# Varying a minibinder against a PEGA domain-containing protein

Target, a PEGA domain-containing protein from Geothermobacter hydrogeniphilus: MLVLLLFVAGCGGYYSGTTQKQTVSALQFVGNVDNARVVVDGAEPFSIASIQNYEIAPGKHSIKIYRGDRLLVNRVVFLGNHQTTEVRVP

Starting binder: SYRRRRYYDYFERRLNDFARQRGLRVDIRAEVDDNYLYLDIQQIGGSEQDFDQLVDLAYRLYERYERDQQ

Predicted structure:
């Protein structure tokens, strides 16, 4: 069992935070950003009041924006390399 | 942009037809240049369940497009 676990751990998942040269894309949140929280791909919500440019990998992304428990934005984007997409918050 | 216009019409037509049949209101932008497909789908109204199904359709069309380019 330990040998299999070591083999899996050695496959790079352990170092997923290591920086490597790759293309990134971004979301730019604009509009009424105060008291708004964003959920990207079902991850932990975050406040966007201080974020102008949110770096994200290219590809498919789900973007939900809430004020309190109210869903304001429900959007899916397919982002290309070095692409910045503006996301307006009502 | 022979290729860009054809894929643009194809994606938007298929997705808008789906949304219309379900009473789902969406804003759909699809742009294709020579090497890339950009797709942006925002729910304006209707149910989240129907929106999720629309997104699944969009993903399947996108995968088919990529497969046909090889």
């Amino acid at each position: 069992m330990l040998v299999l676990l070591l083999f899996v751990a050695g496959c790079g998942g352990y170092y997923s935070g290591t920086t490597q040269k790759q293309t990134v894309s971004a979301l730019q949140f604009v509009g009424n950003v105060d008291n708004a929280r964003v959920v990207v791909d079902g991850a932990e919500p975050f406040s966007i009041a201080s974020i102008q440019n949110y770096e994200i990998a290219p590809g498919k992304h789900s973007i939900k924006i809430y004020r309190g428990d109210r869903l304001l934005v429900n959007r899916v984007v397919f982002l290309g390399n070095h692409q910045t997409t503006e996301v307006r918050v009502p | 942009s022979y290729r860009r216009r054809r894929y643009y019409d194809y994606f938007e037509r298929r997705l808008n037809d789906f949304a219309r049949q379900r009473g789902l209101r969406v804003d759909i932008r699809a742009e294709v240049d020579d090497n890339y497909l950009y797709l942006d789908i925002q729910q304006i109204g209707g149910s989240e369940q129907d929106f999720d199904q629309l997104v699944d359709l969009a993903y399947r069309l996108y995968e088919r497009y990529e497969r046909d380019q090889q």

All structures and binding effects here were predicted computationally; none was measured.

## Variant 1: L39V/I41W/Q42Y/E48I

In the binder's second strand, L39 and I41 made backbone hydrogen bonds to target F78 and V76, L39 also packed against F78, and Q42 lay against target R75. Binder E48, in the second helix, formed a salt bridge with target K64.

After these replacements, predicted binding was far weaker than at the start. No reliable pose emerged. Bulky tryptophan may have disturbed the strand pairing, but no replacement was isolated.

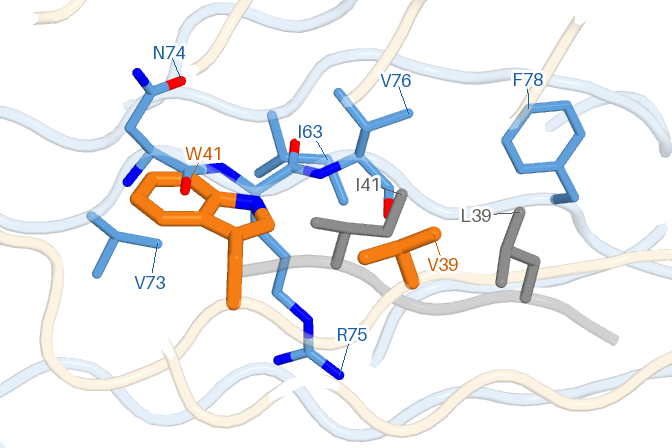
I41W and L39V overlaid on the earlier pose near target V76 and F78, with old side chains gray, new ones orange and target residues blue. In every panel, a dashed line is a polar contact in that particular model; the description keeps to bonds found in a majority of the models.

## Variant 2: R29W/E48W/F51Y/Y62I

Binder R29, in the first strand, sat near the like-charged target R75. Along the second helix, E48 paired with target K64, F51 rested on target N74 and V76, and Y62 on target F78.

Modelled binding was severely impaired. Without a dependable pose, any benefit from removing the charge repulsion could not be judged.

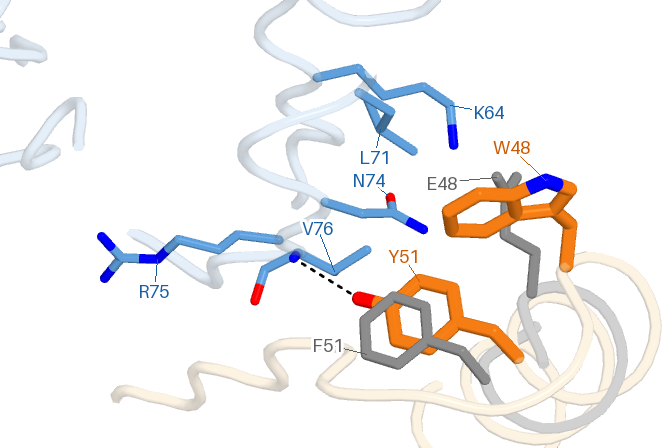
F51Y and E48W near target K64, N74 and V76.

## Variant 3: E48D/F51Q

Binder E48 reached target K64, and F51 covered target N74 and V76.

Per the model, binding moved sharply downward from the running best. The complex was too uncertain to assign contacts. Polar glutamine plausibly made a poor cover for valine, though the shorter acid may also have contributed.

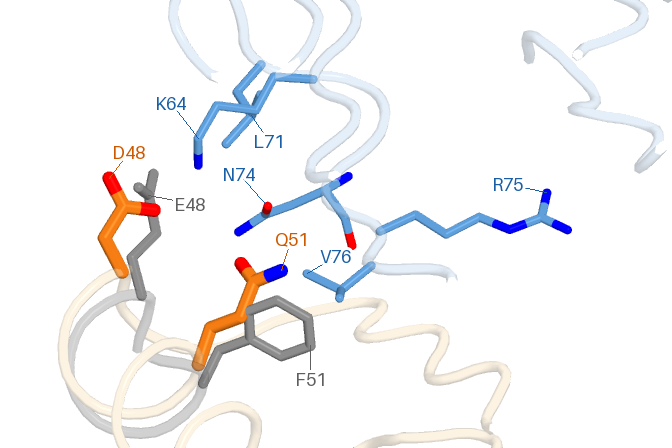
F51Q and E48D overlaid on the earlier pose near target K64, N74 and V76.

## Variant 4: D40N

Binder D40, in the second strand, formed a salt bridge with target R75 and touched target V77.

This replacement hurt predicted binding. N40 hydrogen-bonded to R75 and packed against it, but lost the V77 contact. A neutral amide was probably a weaker partner for arginine in this setting.

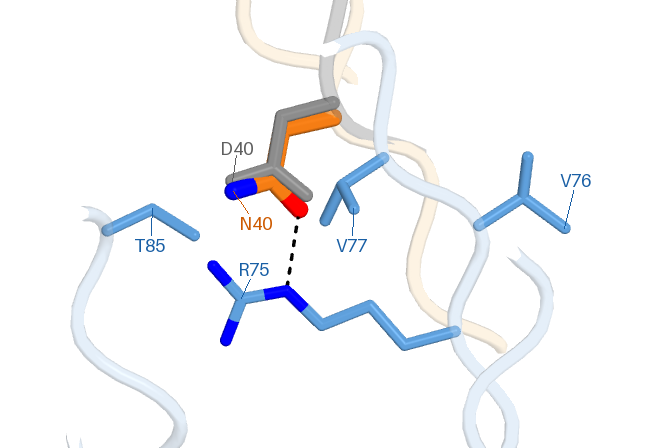
D40N beside target R75 and V77.

## Variant 5: D33I

Binder D33, in the first strand, had no consistent target contact.

After D33I, the binder was predicted to bind tighter, and this became the running best. I33 made no consistent contact either, so the interface did not explain the gain. Isoleucine's preference for strands may have steadied the fold.

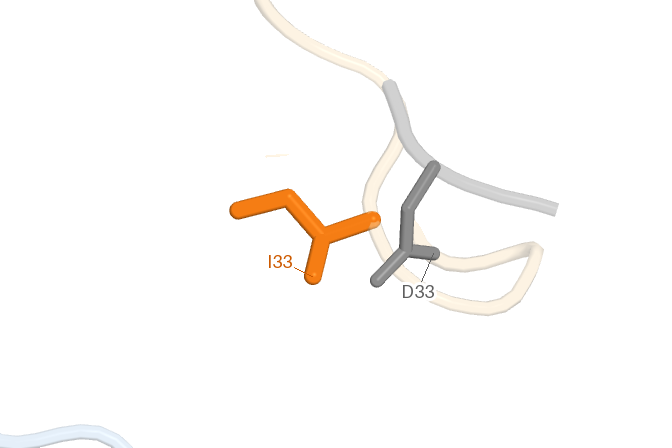
D33I, with no target residue close enough to draw.

## Variant 6: L39I/Y59E

Binder L39 paired with and packed against target F78. Binder Y59, in the second helix, leaned on target K60 and F78.

Computed binding improved, and both replacements were carried forward. I39 and E59 retained the old contacts, and E59 added a salt bridge to K60. Binder Y36, Y38 and A58 gained packing against target N81, T85 and F78, respectively. The charge pair and a strand-favoring isoleucine could each have helped.

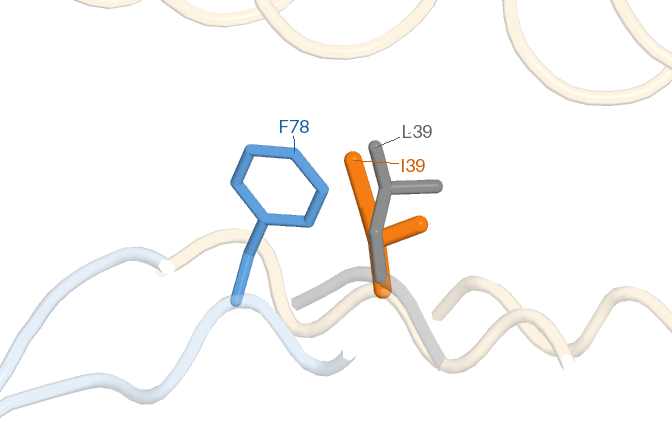
L39I beside target F78.

## Variant 7: F51W/Y62F

Binder F51 lay on target N74 and V76, and Y62 on target F78.

Per the model, binding moved downward, so the running best stood. W51 additionally touched target R75, and F62 stayed on F78. However, binder Y38 lost target T85, E48 lost its salt bridge to target K64, and E59 left F78. The helix may have shifted to accommodate this combination.

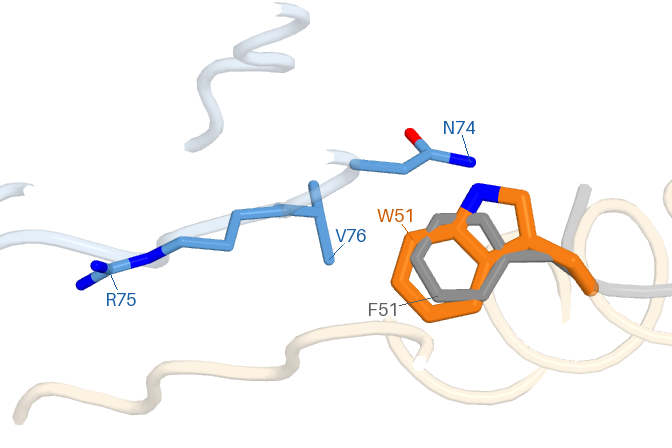
F51W against target N74, R75 and V76.

## Variant 8: I41W/Q42R/E48W/A58E

Binder I41 paired with the backbone of target V76, Q42 touched target R75, E48 bridged to target K64, and A58 packed against target F78.

These replacements badly hurt predicted binding. No trustworthy pose was found. Arginine beside R75, an acid against F78 and the bulky tryptophans were all plausible liabilities.

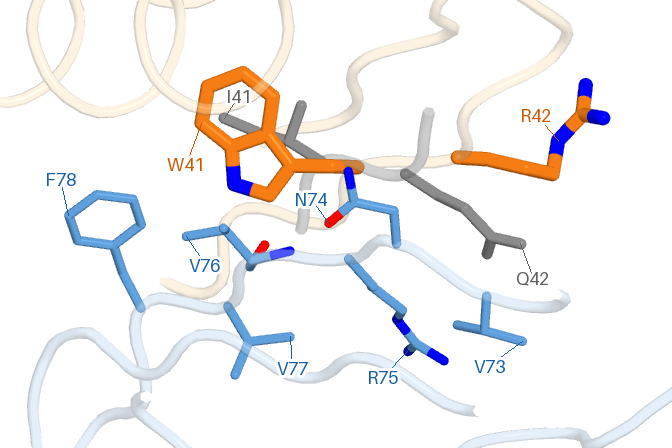
I41W and Q42R overlaid on the earlier pose near target R75 and V76.

## Variant 9: Q43N/E48L/F51M/E59K

Binder Q43, in the second strand, packed against target N74 and hydrogen-bonded to it through both backbone and side chain. Binder E48 and E59 paired with target K64 and K60. F51 covered target N74 and V76, and E59 also touched target F78.

After these replacements, the binder was expected to bind much more loosely. N43 lost the side-chain hydrogen bond, L48 only grazed N74, M51 kept just V76, and K59 just F78. Losing the salt bridges while placing lysine near K60 probably contributed.

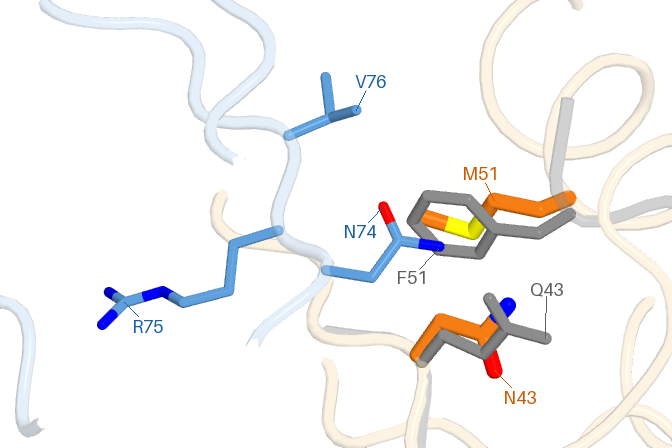
F51M and Q43N near target N74 and V76.

## Variant 10: Y8E/Q42E/L61F/Y62F

Binder Y8 and L61, in the first and second helices, made no lasting target contact. Q42 lay against target R75, and Y62 against target F78.

Predicted binding improved, making this the running best. E8 and F61 stayed off the interface, E42 remained against R75, and F62 touched target G59 as well as F78. An acid near arginine may have helped, though credit could not be divided. Y62F, also present in variant 7, was evidently acceptable in this company.

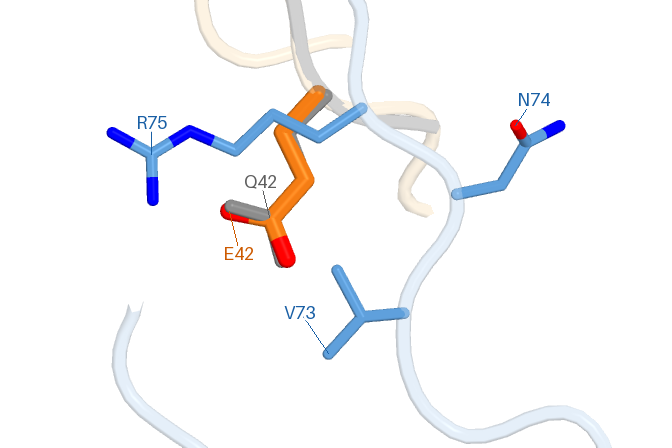
Q42E near target V73, N74 and R75.

## Variant 11: Q43K

Binder Q43 made backbone and side-chain hydrogen bonds to target N74.

Per the model, binding moved neither up nor down appreciably, and the replacement was not kept. K43 preserved the backbone bond and packed against N74, suggesting that the side-chain bond was dispensable.

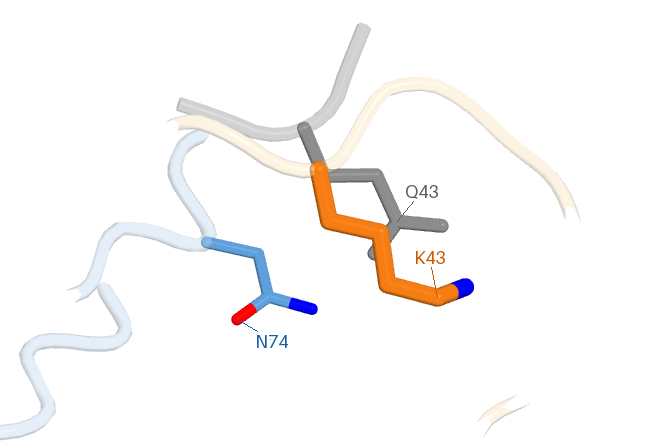
Q43K beside target N74.

## Variant 12: Y38F/E42D/E48M/F62I

Binder Y38, in the second strand, packed against target L79 and T85 and hydrogen-bonded to T85. E42 touched target R75, E48 paired with target K64, and F62 lay on target G59 and F78.

These replacements left predicted binding about unchanged and were not adopted. F38 touched L79 and target Q83, D42 stayed on R75, M48 met target N74, and I62 kept F78. Binder F51 also reached R75. New packing may have offset the lost polar contacts, so the K64 salt bridge appeared nonessential.

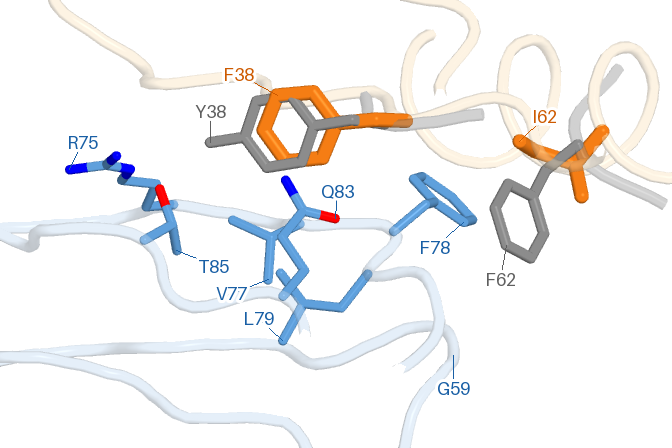
Y38F and F62I near target F78, L79, Q83 and T85.

## Variant 13: E31A

Binder E31, in the first strand, had no persistent target contact.

After E31A, the binder was predicted to bind much as before, and the running best stood. A31 also stayed off the interface, consistent with a tolerant position.

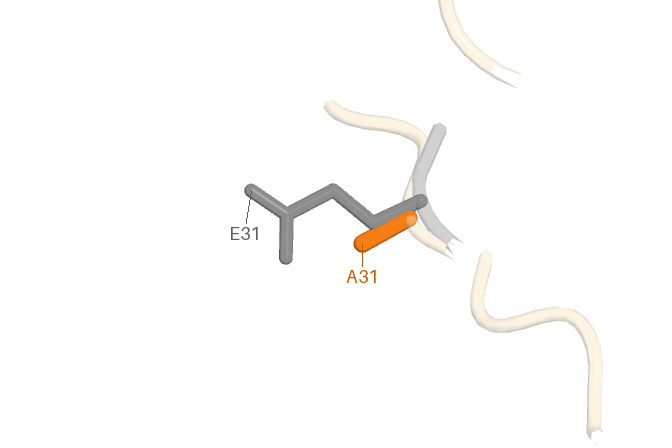
E31A, with no target residue within drawing range.

## Variant 14: I44L

Binder I44, in the second strand, did not consistently touch the target.

Modelled binding was essentially preserved, and the replacement was not retained. L44 likewise made no regular contact, and the similar hydrophobic side chain probably disturbed little.

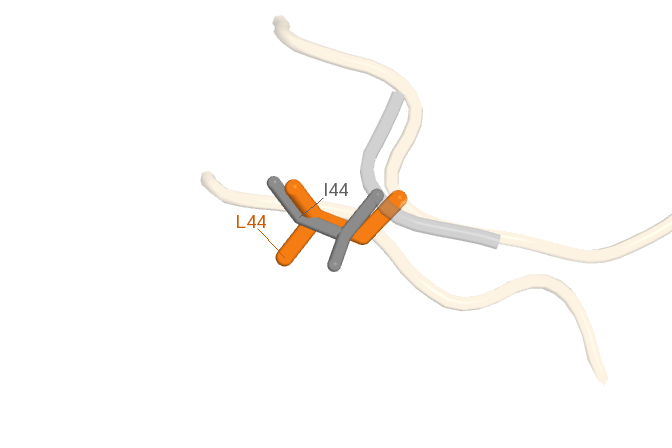
I44L, with no target residue near enough to show.

## Variant 15: F11I/D40G/Q43K/F51W

Binder F11, in the first helix, had no stable target contact. D40 formed a salt bridge with target R75, Q43 hydrogen-bonded to target N74, and F51 covered N74 and target V76.

Per the model, binding moved upward, and this became the running best. I11 stayed off the interface, G40 only brushed target V76 and V77, K43 kept its backbone bond and packed against N74, and W51 rested on V76. Binder L37 gained a backbone hydrogen bond to target G80, Y36 a backbone-mediated bond to target Q83, and Y38 packing against V77. Binder E42 stopped packing against R75.

The extended strand pairing may have outweighed the lost D40 salt bridge, perhaps because glycine left room that asparagine had not. Q43K alone had been neutral, and F51W had appeared in a poorer variant, so no single replacement could be credited.

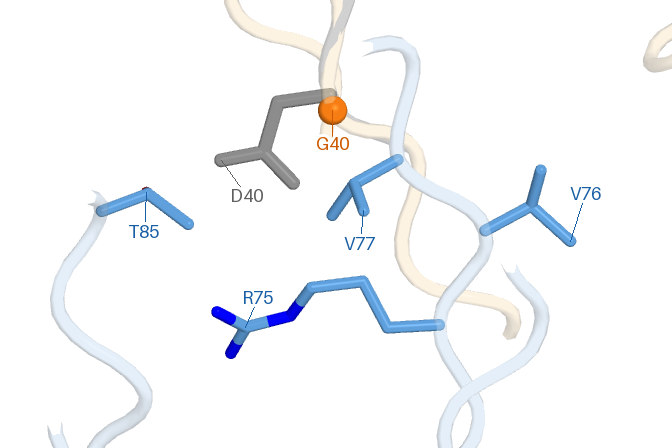
D40G near target R75, V76 and V77.

## Variant 16: I41L

Binder I41 made a backbone hydrogen bond to target V76.

This replacement hardly changed predicted binding and was not kept. L41 preserved the bond. Binder Y38 gained a hydrogen bond to target R75, while E42 traded its contacts with target V73 and N74 for packing against R75. These changes may have roughly cancelled.

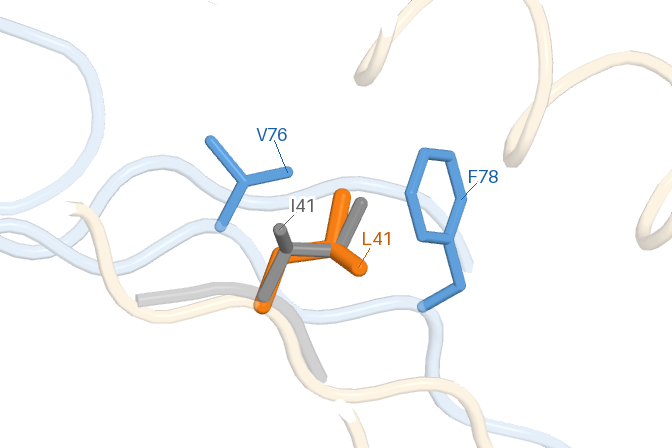
I41L near target V76 and F78.

## The resulting design

Variant 15 was the overall best, with a confidently modelled interface and far better predicted binding than the start. It carried Y8E/F11I/D33I/L39I/D40G/Q42E/Q43K/F51W/Y59E/L61F/Y62F.

Final binder: SYRRRRYEDYIERRLNDFARQRGLRVDIRAEVIDNYLYIGIEKIGGSEQDWDQLVDLAERFFERYERDQQ

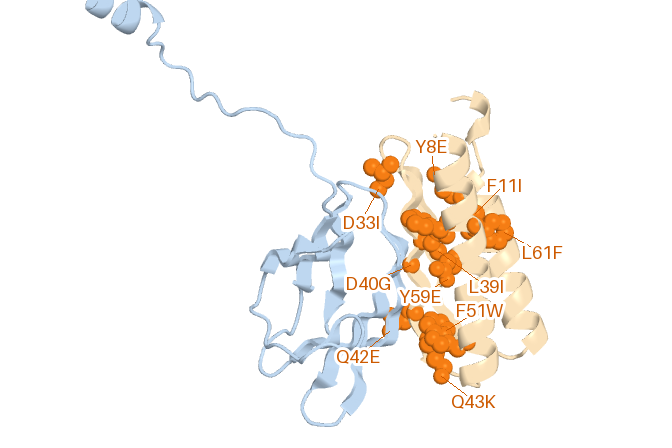
The final complex, with the target pale blue, the binder pale orange and side chains that differ from the start as orange spheres.

## What the target wants

The predictions favored a binder strand paired alongside the target's, with binder L37, I39, I41 and K43 making backbone hydrogen bonds to target G80, F78, V76 and N74. Isoleucine suited position 39, isoleucine or leucine suited 41, and glutamine or lysine suited 43. Binder Y36 covered target G80, N81 and Q83, while Y38 covered target V77, L79 and T85.

They also favored hydrophobic helix side chains over that target strand: an aromatic at binder 51 and valine at 55 on V76, and alanine at 58 and phenylalanine at 62 on F78. Acids at binder 42 and 59 complemented target R75 and K60, forming salt bridges in the final model. The bridges from binder 40 and 48 could be given up in some combinations.

The predictions disfavored D40N on its own. Tryptophan at binder 41 or 48, glutamine or methionine at 51, positive charge at 42 or 59, and glutamate at 58 also looked worth avoiding, although each was tried only alongside other replacements.